# Fitting a nanobody to a bacterial SET domain

How can a binder cover exposed aromatic rings while also satisfying the carboxylates and backbone groups between them? Burying nonpolar surface is favorable, but polar groups that lose their water need new partners. This is the problem posed by our site on a bacterial SET domain-containing protein.

Target sequence: MSPSAKTAAPQLYEVRKSPVHGNGVFALHDIRAGERIIEYRGERITWDQATQRAEERGGPVNHTFYFSLADGRVIDGGKRGNDARWINHACEPNCQAFEDDGKVYIHAMRDIAAGEELNYNYALIYDERHTPALKRLFECRCGTPACSGTMLAPKRRARKKADVASV

Starting nanobody: QVQLVESGGGVVQPGRSLRLSCAASGFTFGDGTMGWYRQAPGKQRELVARINLGDGSINYADSVKGRFTISRDNSKNTMYLQMNSLKPEDTAVYYCAAFVMPGVRILSDYWGQGTQVTVSS

Predicted structure:
């Protein structure tokens, strides 16, 4: 067994202040489409634990580093987490999150140049009506062409109206 | 839009009972938690009872164990708090709240307007 160069591979990203929101994660080197970049690490907890921790910490609950899992558990990225917790949302993202056997991995969706901020779509799907108040609650400043100023995923019914030759 | 509306508060004598209701709209029960919280004058808001919307597990504050029972009726989208053997120290504004993540990252909370419960002679 040797501590091969594979365990000492150069870090592909760094955390720094983001013009989009708070901290962000930025590519240090070119990253190829399909490449696995980072696991979203943290303590795997129940919803009861996630709620209790959010209440006990105080402050805005939307500042947690939670990642929800298909089985109804939550990864708490604030406990033994890594820099993946700083990856911001974008409406036209360059990364995608994959859940595999209770773990979450961030993959490049396309080639990413050094210096680009990493992002993925947080998949905020609300069945209720998207009122102006709800849209402001989930404000988005990603700056991509498809962004409507909110992280809320557009409803498919609204897209059918836009398909009429009105451009 | 999500709304939580409490009802059932009032003025009662010690030892009596009240039942609070929390009608939820724009929100269907799923993964997350719902609960009852209370705030007495000059005190911090505190948990009274919480129910996990996925597995149904329940957590009570020590001060209400054995006296209060939380329950829900999914067909009516309504949560209840049965409050028995009420004491003057139960006097507070009672809030219904829900904690959910509609996507993969952002925890959201929703709160009702509150309903006053007063226990006095």

All structures and binding outcomes here are computed, and none is measured in the laboratory. Numbering runs sequentially along each chain, without an antibody scheme.

Initially, the binder's CDR3 loop lies against target W47, Y66, F67, Y122 and Y126, while CDR1, CDR2 and framework Y37 meet the target helix bearing W47, T51 and E55. Each round mutates the working design, meaning the best binder so far.

## Round 1: M101V and P102I

The binder is changed by M101V and P102I, and predicted binding is impaired. In CDR3, M101 rests against target W47, Y66, F67 and S68, and P102 against target Y126. The variant has no reliable pose. Valine may lack methionine's reach, but either mutation could be responsible.

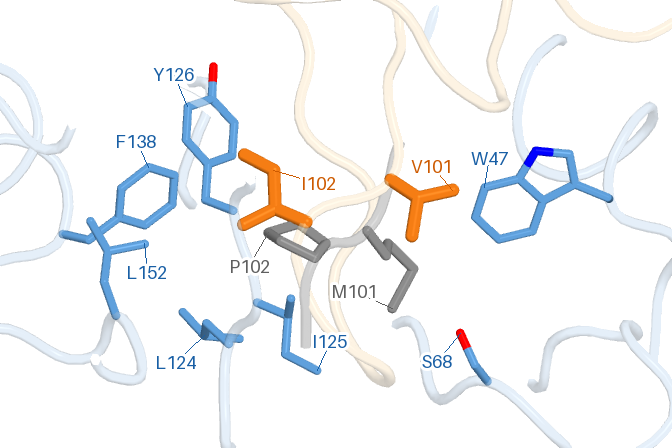
M101V and P102I near target W47, S68 and Y126, with old side chains gray, new ones orange and target residues blue. Here and below, any dashes link polar atoms that lie close in one sampled model; the discussion ignores those that don't recur across predictions.

## Round 2: T33V

The computed verdict on T33V is worse binding. T33 in CDR1 touches target T51 and hydrogen-bonds to it. Valine has a similar shape but no hydroxyl, which suggests that the bond matters, although the variant cannot be placed with confidence.

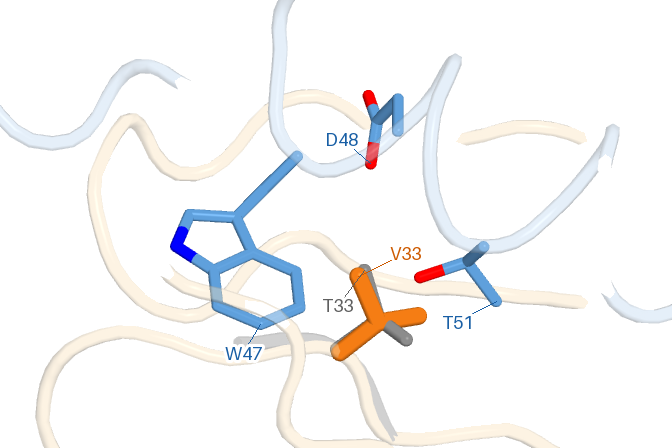
T33V laid onto the earlier pose, beside target W47, D48 and T51.

## Round 3: R105K

Against the working design, the R105K variant is predicted to bind more weakly. R105 in CDR3 sits among target Y40, F67, Y120 and Y122, hydrogen-bonding to Y120 and the backbones of target Y66 and R85. The variant's pose is uncertain. Lysine keeps the charge but probably cannot replace arginine's flat array of donors.

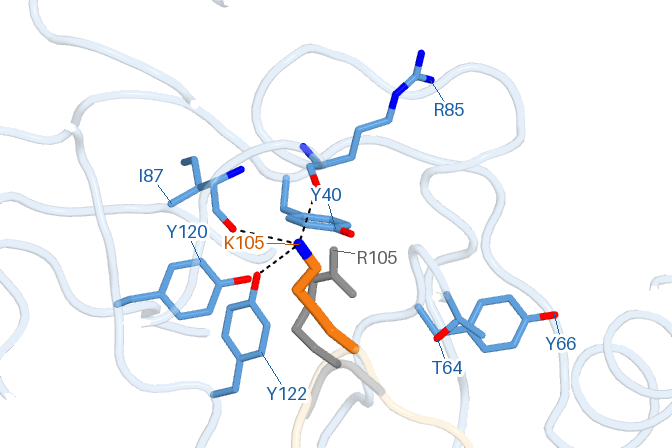
R105K among target Y40, Y66, R85, Y120 and Y122.

## Round 4: N52G and L107V

For N52G with L107V, binding is expected to fall. N52 in CDR2 only grazes target W47 and D48, whereas L107 in CDR3 lies against target W47, V61 and Y66. No dependable pose emerges. Valine might underfill that patch, or glycine might loosen CDR2.

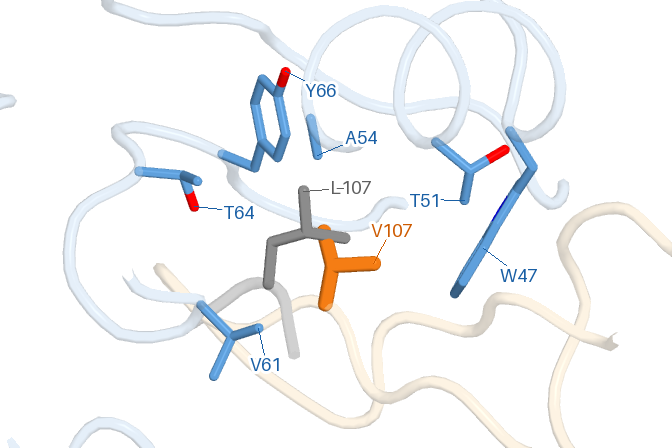
L107V beside target W47, V61 and Y66.

## Round 5: G32W and N52L

Modeling suggests that the binder loses affinity upon G32W and N52L. G32 in CDR1 and N52 both skim target W47. Larger side chains could crowd that ring, but the variant's placement is too uncertain to tell.

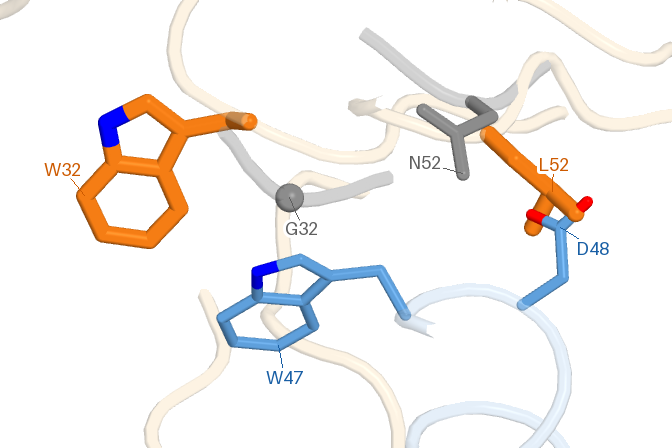
G32W and N52L laid onto the earlier pose, near target W47 and D48.

## Round 6: T33E and N52H

The binder takes on T33E and N52H, and weaker predicted binding follows. No convincing pose results. Glutamate removes the hydroxyl that bonds to target T51 and may be repelled by target D48 and E55, though histidine's share is unknown. The starting nanobody remains the working design.

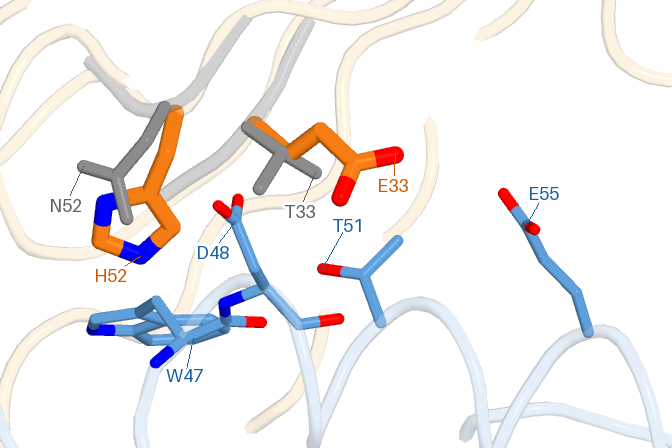
T33E and N52H laid onto the earlier pose, near target W47, D48, T51 and E55.

## Round 7: L107F

The computed verdict on L107F is improved binding. Leucine contacts target W47, V61 and Y66; phenylalanine keeps W47 and Y66 and trades V61 for target A54 and T64. The broader ring plausibly fills this aromatic patch better.

Elsewhere, binder F27, T28 and P102 gain contact with target Y126, E128 and F138, respectively. Binder V2 and S108 lose hydrogen bonds, and binder R50 leaves target T51. L107F is carried forward.

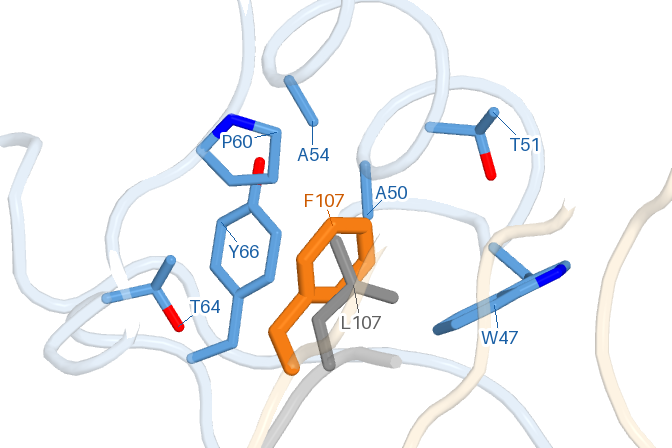
L107F among target W47, A54, T64 and Y66.

## Round 8: M101F and P102W

The variant with M101F and P102W is predicted to bind about as well as the working design. F101 keeps methionine's partners and adds target V74. W102 still meets target Y126 and F138 but lacks the backbone hydrogen bond that P102 now makes with target I125. Binder F27 and T28 also lose their new contacts. Gains and losses may cancel, and neither mutation is kept.

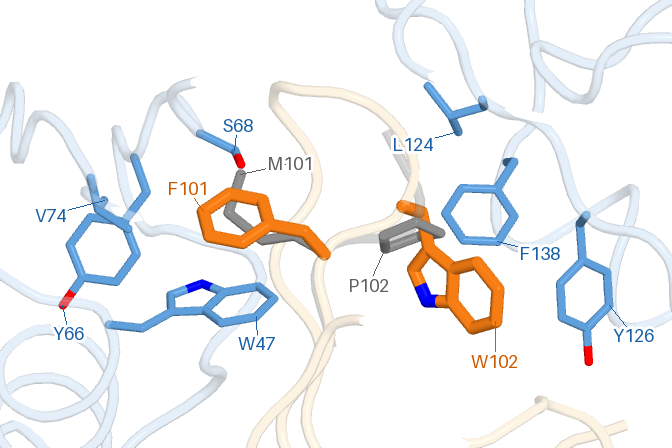
M101F and P102W near target W47, Y66, V74, Y126 and F138.

## Round 9: N52D

For N52D, binding is expected to drop. Asparagine brushes target W47 and D48, while aspartate brushes only W47. Binder R105 and Y110 gain hydrogen bonds, but binder T28, T33 and Y110 lose packing. Such faint contacts at position 52 do not readily explain the result. The working design is unchanged.

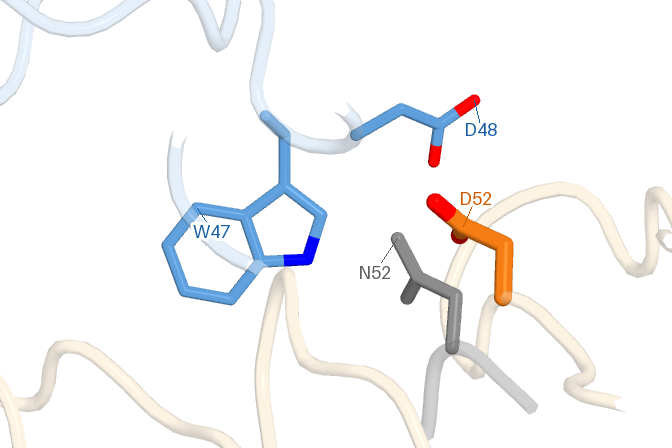
N52D beside target W47 and D48.

## Round 10: D109L

Modeling suggests a large loss of affinity upon D109L. In the working design, D109 in CDR3 makes only glancing contact with target G59 and P60, and the variant has no reliable pose. The contacts leave a loss this large unexplained.

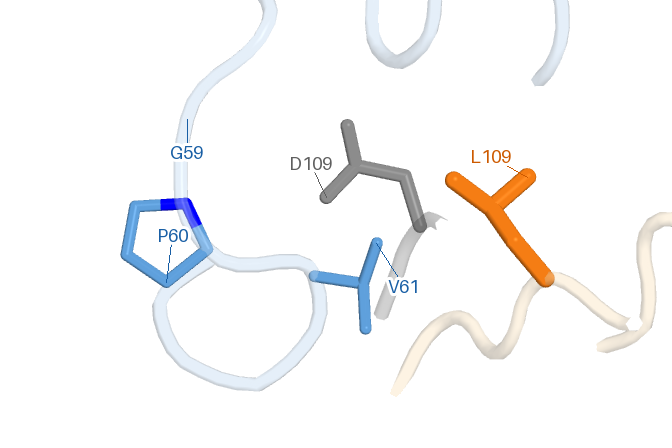
D109L near target G59, P60 and V61.

## Round 11: G32R and R105P

The binder is changed by G32R and R105P, and predicted binding is severely impaired. The variant cannot be placed confidently. Proline cannot supply R105's hydrogen bonds to target Y40, Y120 and the nearby backbone, and it may distort CDR3. The new arginine near target W47 could also contribute.

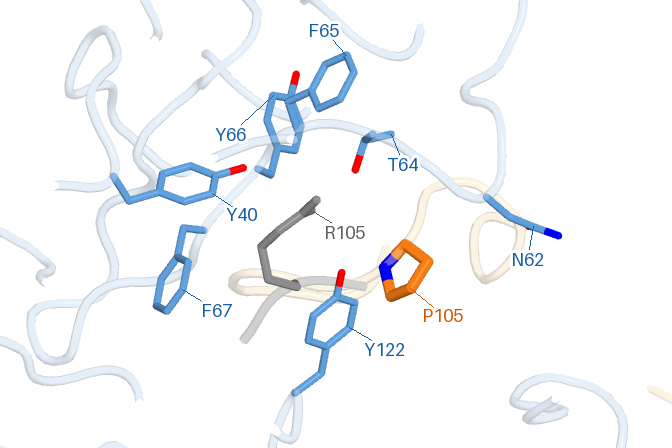
R105P laid onto the earlier pose, among target Y40, Y66, F67 and Y122.

## Round 12: R105Q and I106F

The computed verdict on R105Q with I106F is worse binding. Glutamine keeps the hydrogen bond to target Y120 and contact with target Y122, but loses the rest of arginine's network. F106 retains isoleucine's partners, target Y122, L124 and F138, and adds target H63 and M151. The lost network seems the likelier cause, though neither mutation is tested alone.

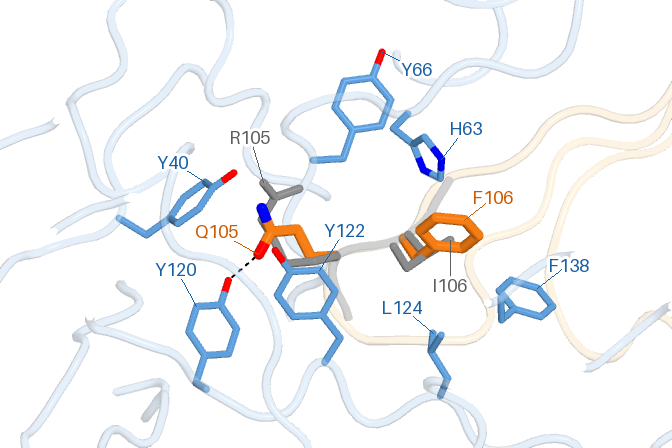
R105Q and I106F near target Y40, H63, Y120, Y122 and F138.

## Round 13: V100I and F107R

Compared with the working design, the variant with V100I and F107R is predicted to bind far more weakly. V100 in CDR3 scarcely reaches target W47, while F107 nestles among target W47, A54, T64 and Y66. Burying a charge there is probably costly, but two mutations and an uncertain pose leave the cause open.

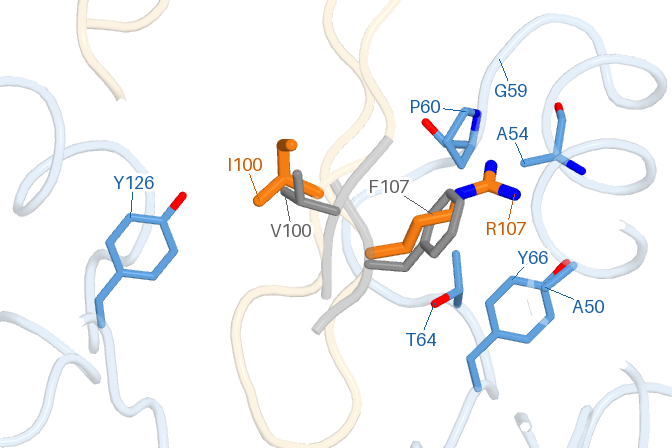
V100I and F107R laid onto the earlier pose, near target A54, T64, Y66 and Y126.

## Round 14: R50Y and F99H

For R50Y with F99H, binding is expected to fall sharply. R50 in CDR2 forms a salt bridge with target E55, and F99 in CDR3 covers target T51 and A54. No trustworthy pose emerges. Tyrosine removes the charge and histidine makes the ring more polar, so either could weaken the hold on this helix.

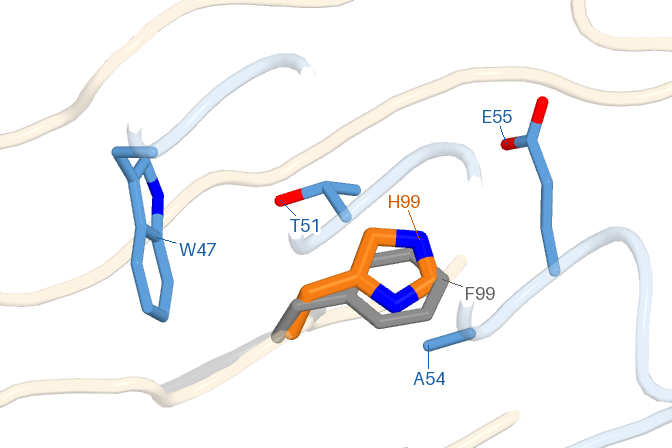
F99H laid onto the earlier pose, beside target W47, T51, A54 and E55.

## Round 15: P102Y and F107Y

Modeling suggests that the binder roughly retains its affinity upon P102Y and F107Y. Y102 keeps contact with target Y126 and F138 but loses the backbone bond to target I125. Y107 keeps phenylalanine's partners and adds target V61, while binder F27, T33 and M101 lose some packing. Both tyrosines seem tolerated, but neither is adopted.

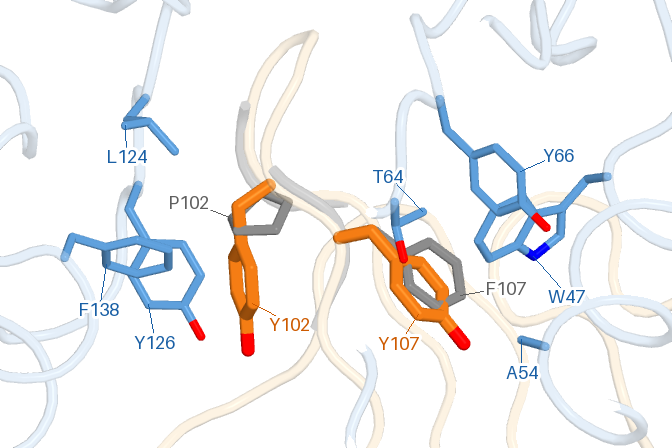
P102Y and F107Y near target W47, Y66, Y126 and F138.

## Round 16: N52D and G54F

The binder takes on N52D and G54F, and predicted binding is greatly enhanced. G54 in CDR2 has no stable partner, whereas F54 lies against target D71 and G72. D52 now rests on target W47, as does binder D31. Binder R50 gains a salt bridge to target D48 and regains target T51. Binder F27 and T28 lose packing, and binder T33 loses a hydrogen bond to target W47.

Because N52D alone lowers predicted binding, G54F accounts for the reversal, perhaps because target G72 leaves flat backbone open to a ring. Whether D52 helps once F54 is present is untested. Both mutations are kept.

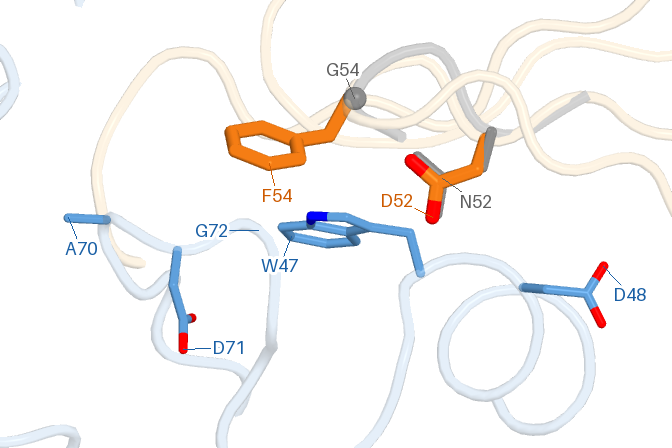
N52D and G54F, with the old binder laid onto the new pose, near target W47, D48, D71 and G72.

## The resulting design

The best design overall carries N52D, G54F and L107F. It has a confidently modeled interface and is predicted to bind far better than the start.

Final sequence: QVQLVESGGGVVQPGRSLRLSCAASGFTFGDGTMGWYRQAPGKQRELVARIDLFDGSINYADSVKGRFTISRDNSKNTMYLQMNSLKPEDTAVYYCAAFVMPGVRIFSDYWGQGTQVTVSS

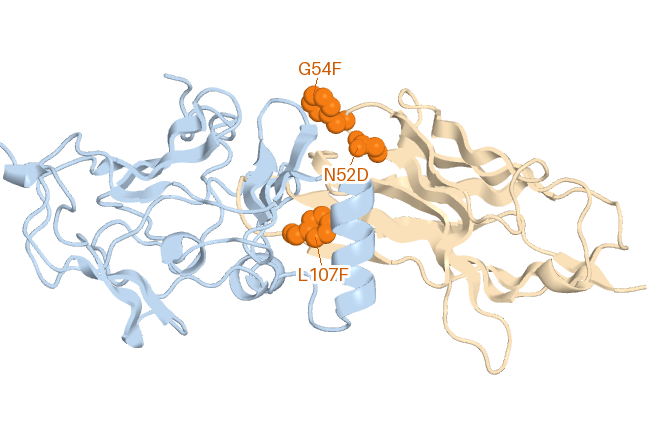
The whole final complex, with the target pale blue, the binder pale orange and the side chains changed by N52D, G54F and L107F as orange spheres.

## What this target wants

The predictions favor a CDR3 that combines hydrogen bonding with nonpolar packing. Binder V104 pairs its backbone with target S68 and Y122, and arginine at binder position 105 reaches polar groups among the target's aromatic rings. Position 107 favors phenylalanine against target W47 and Y66, with tyrosine apparently tolerated. Positions 101 and 102 accept aromatic rings in the pairs tried, without a net gain.

Along the target helix, the predictions favor keeping the binder's hydroxyl at 33, positive charge at 50 and nonpolar ring at 99. Phenylalanine at binder position 54, tested only alongside D52, extends the interface to target D71 and G72.

The predictions argue against replacing binder R105, even with lysine, and against T33V, D109L or N52D on its own. Paired mutations give more tentative warnings against valine at 101 or 107, a positive charge at 107 and bulk at 32.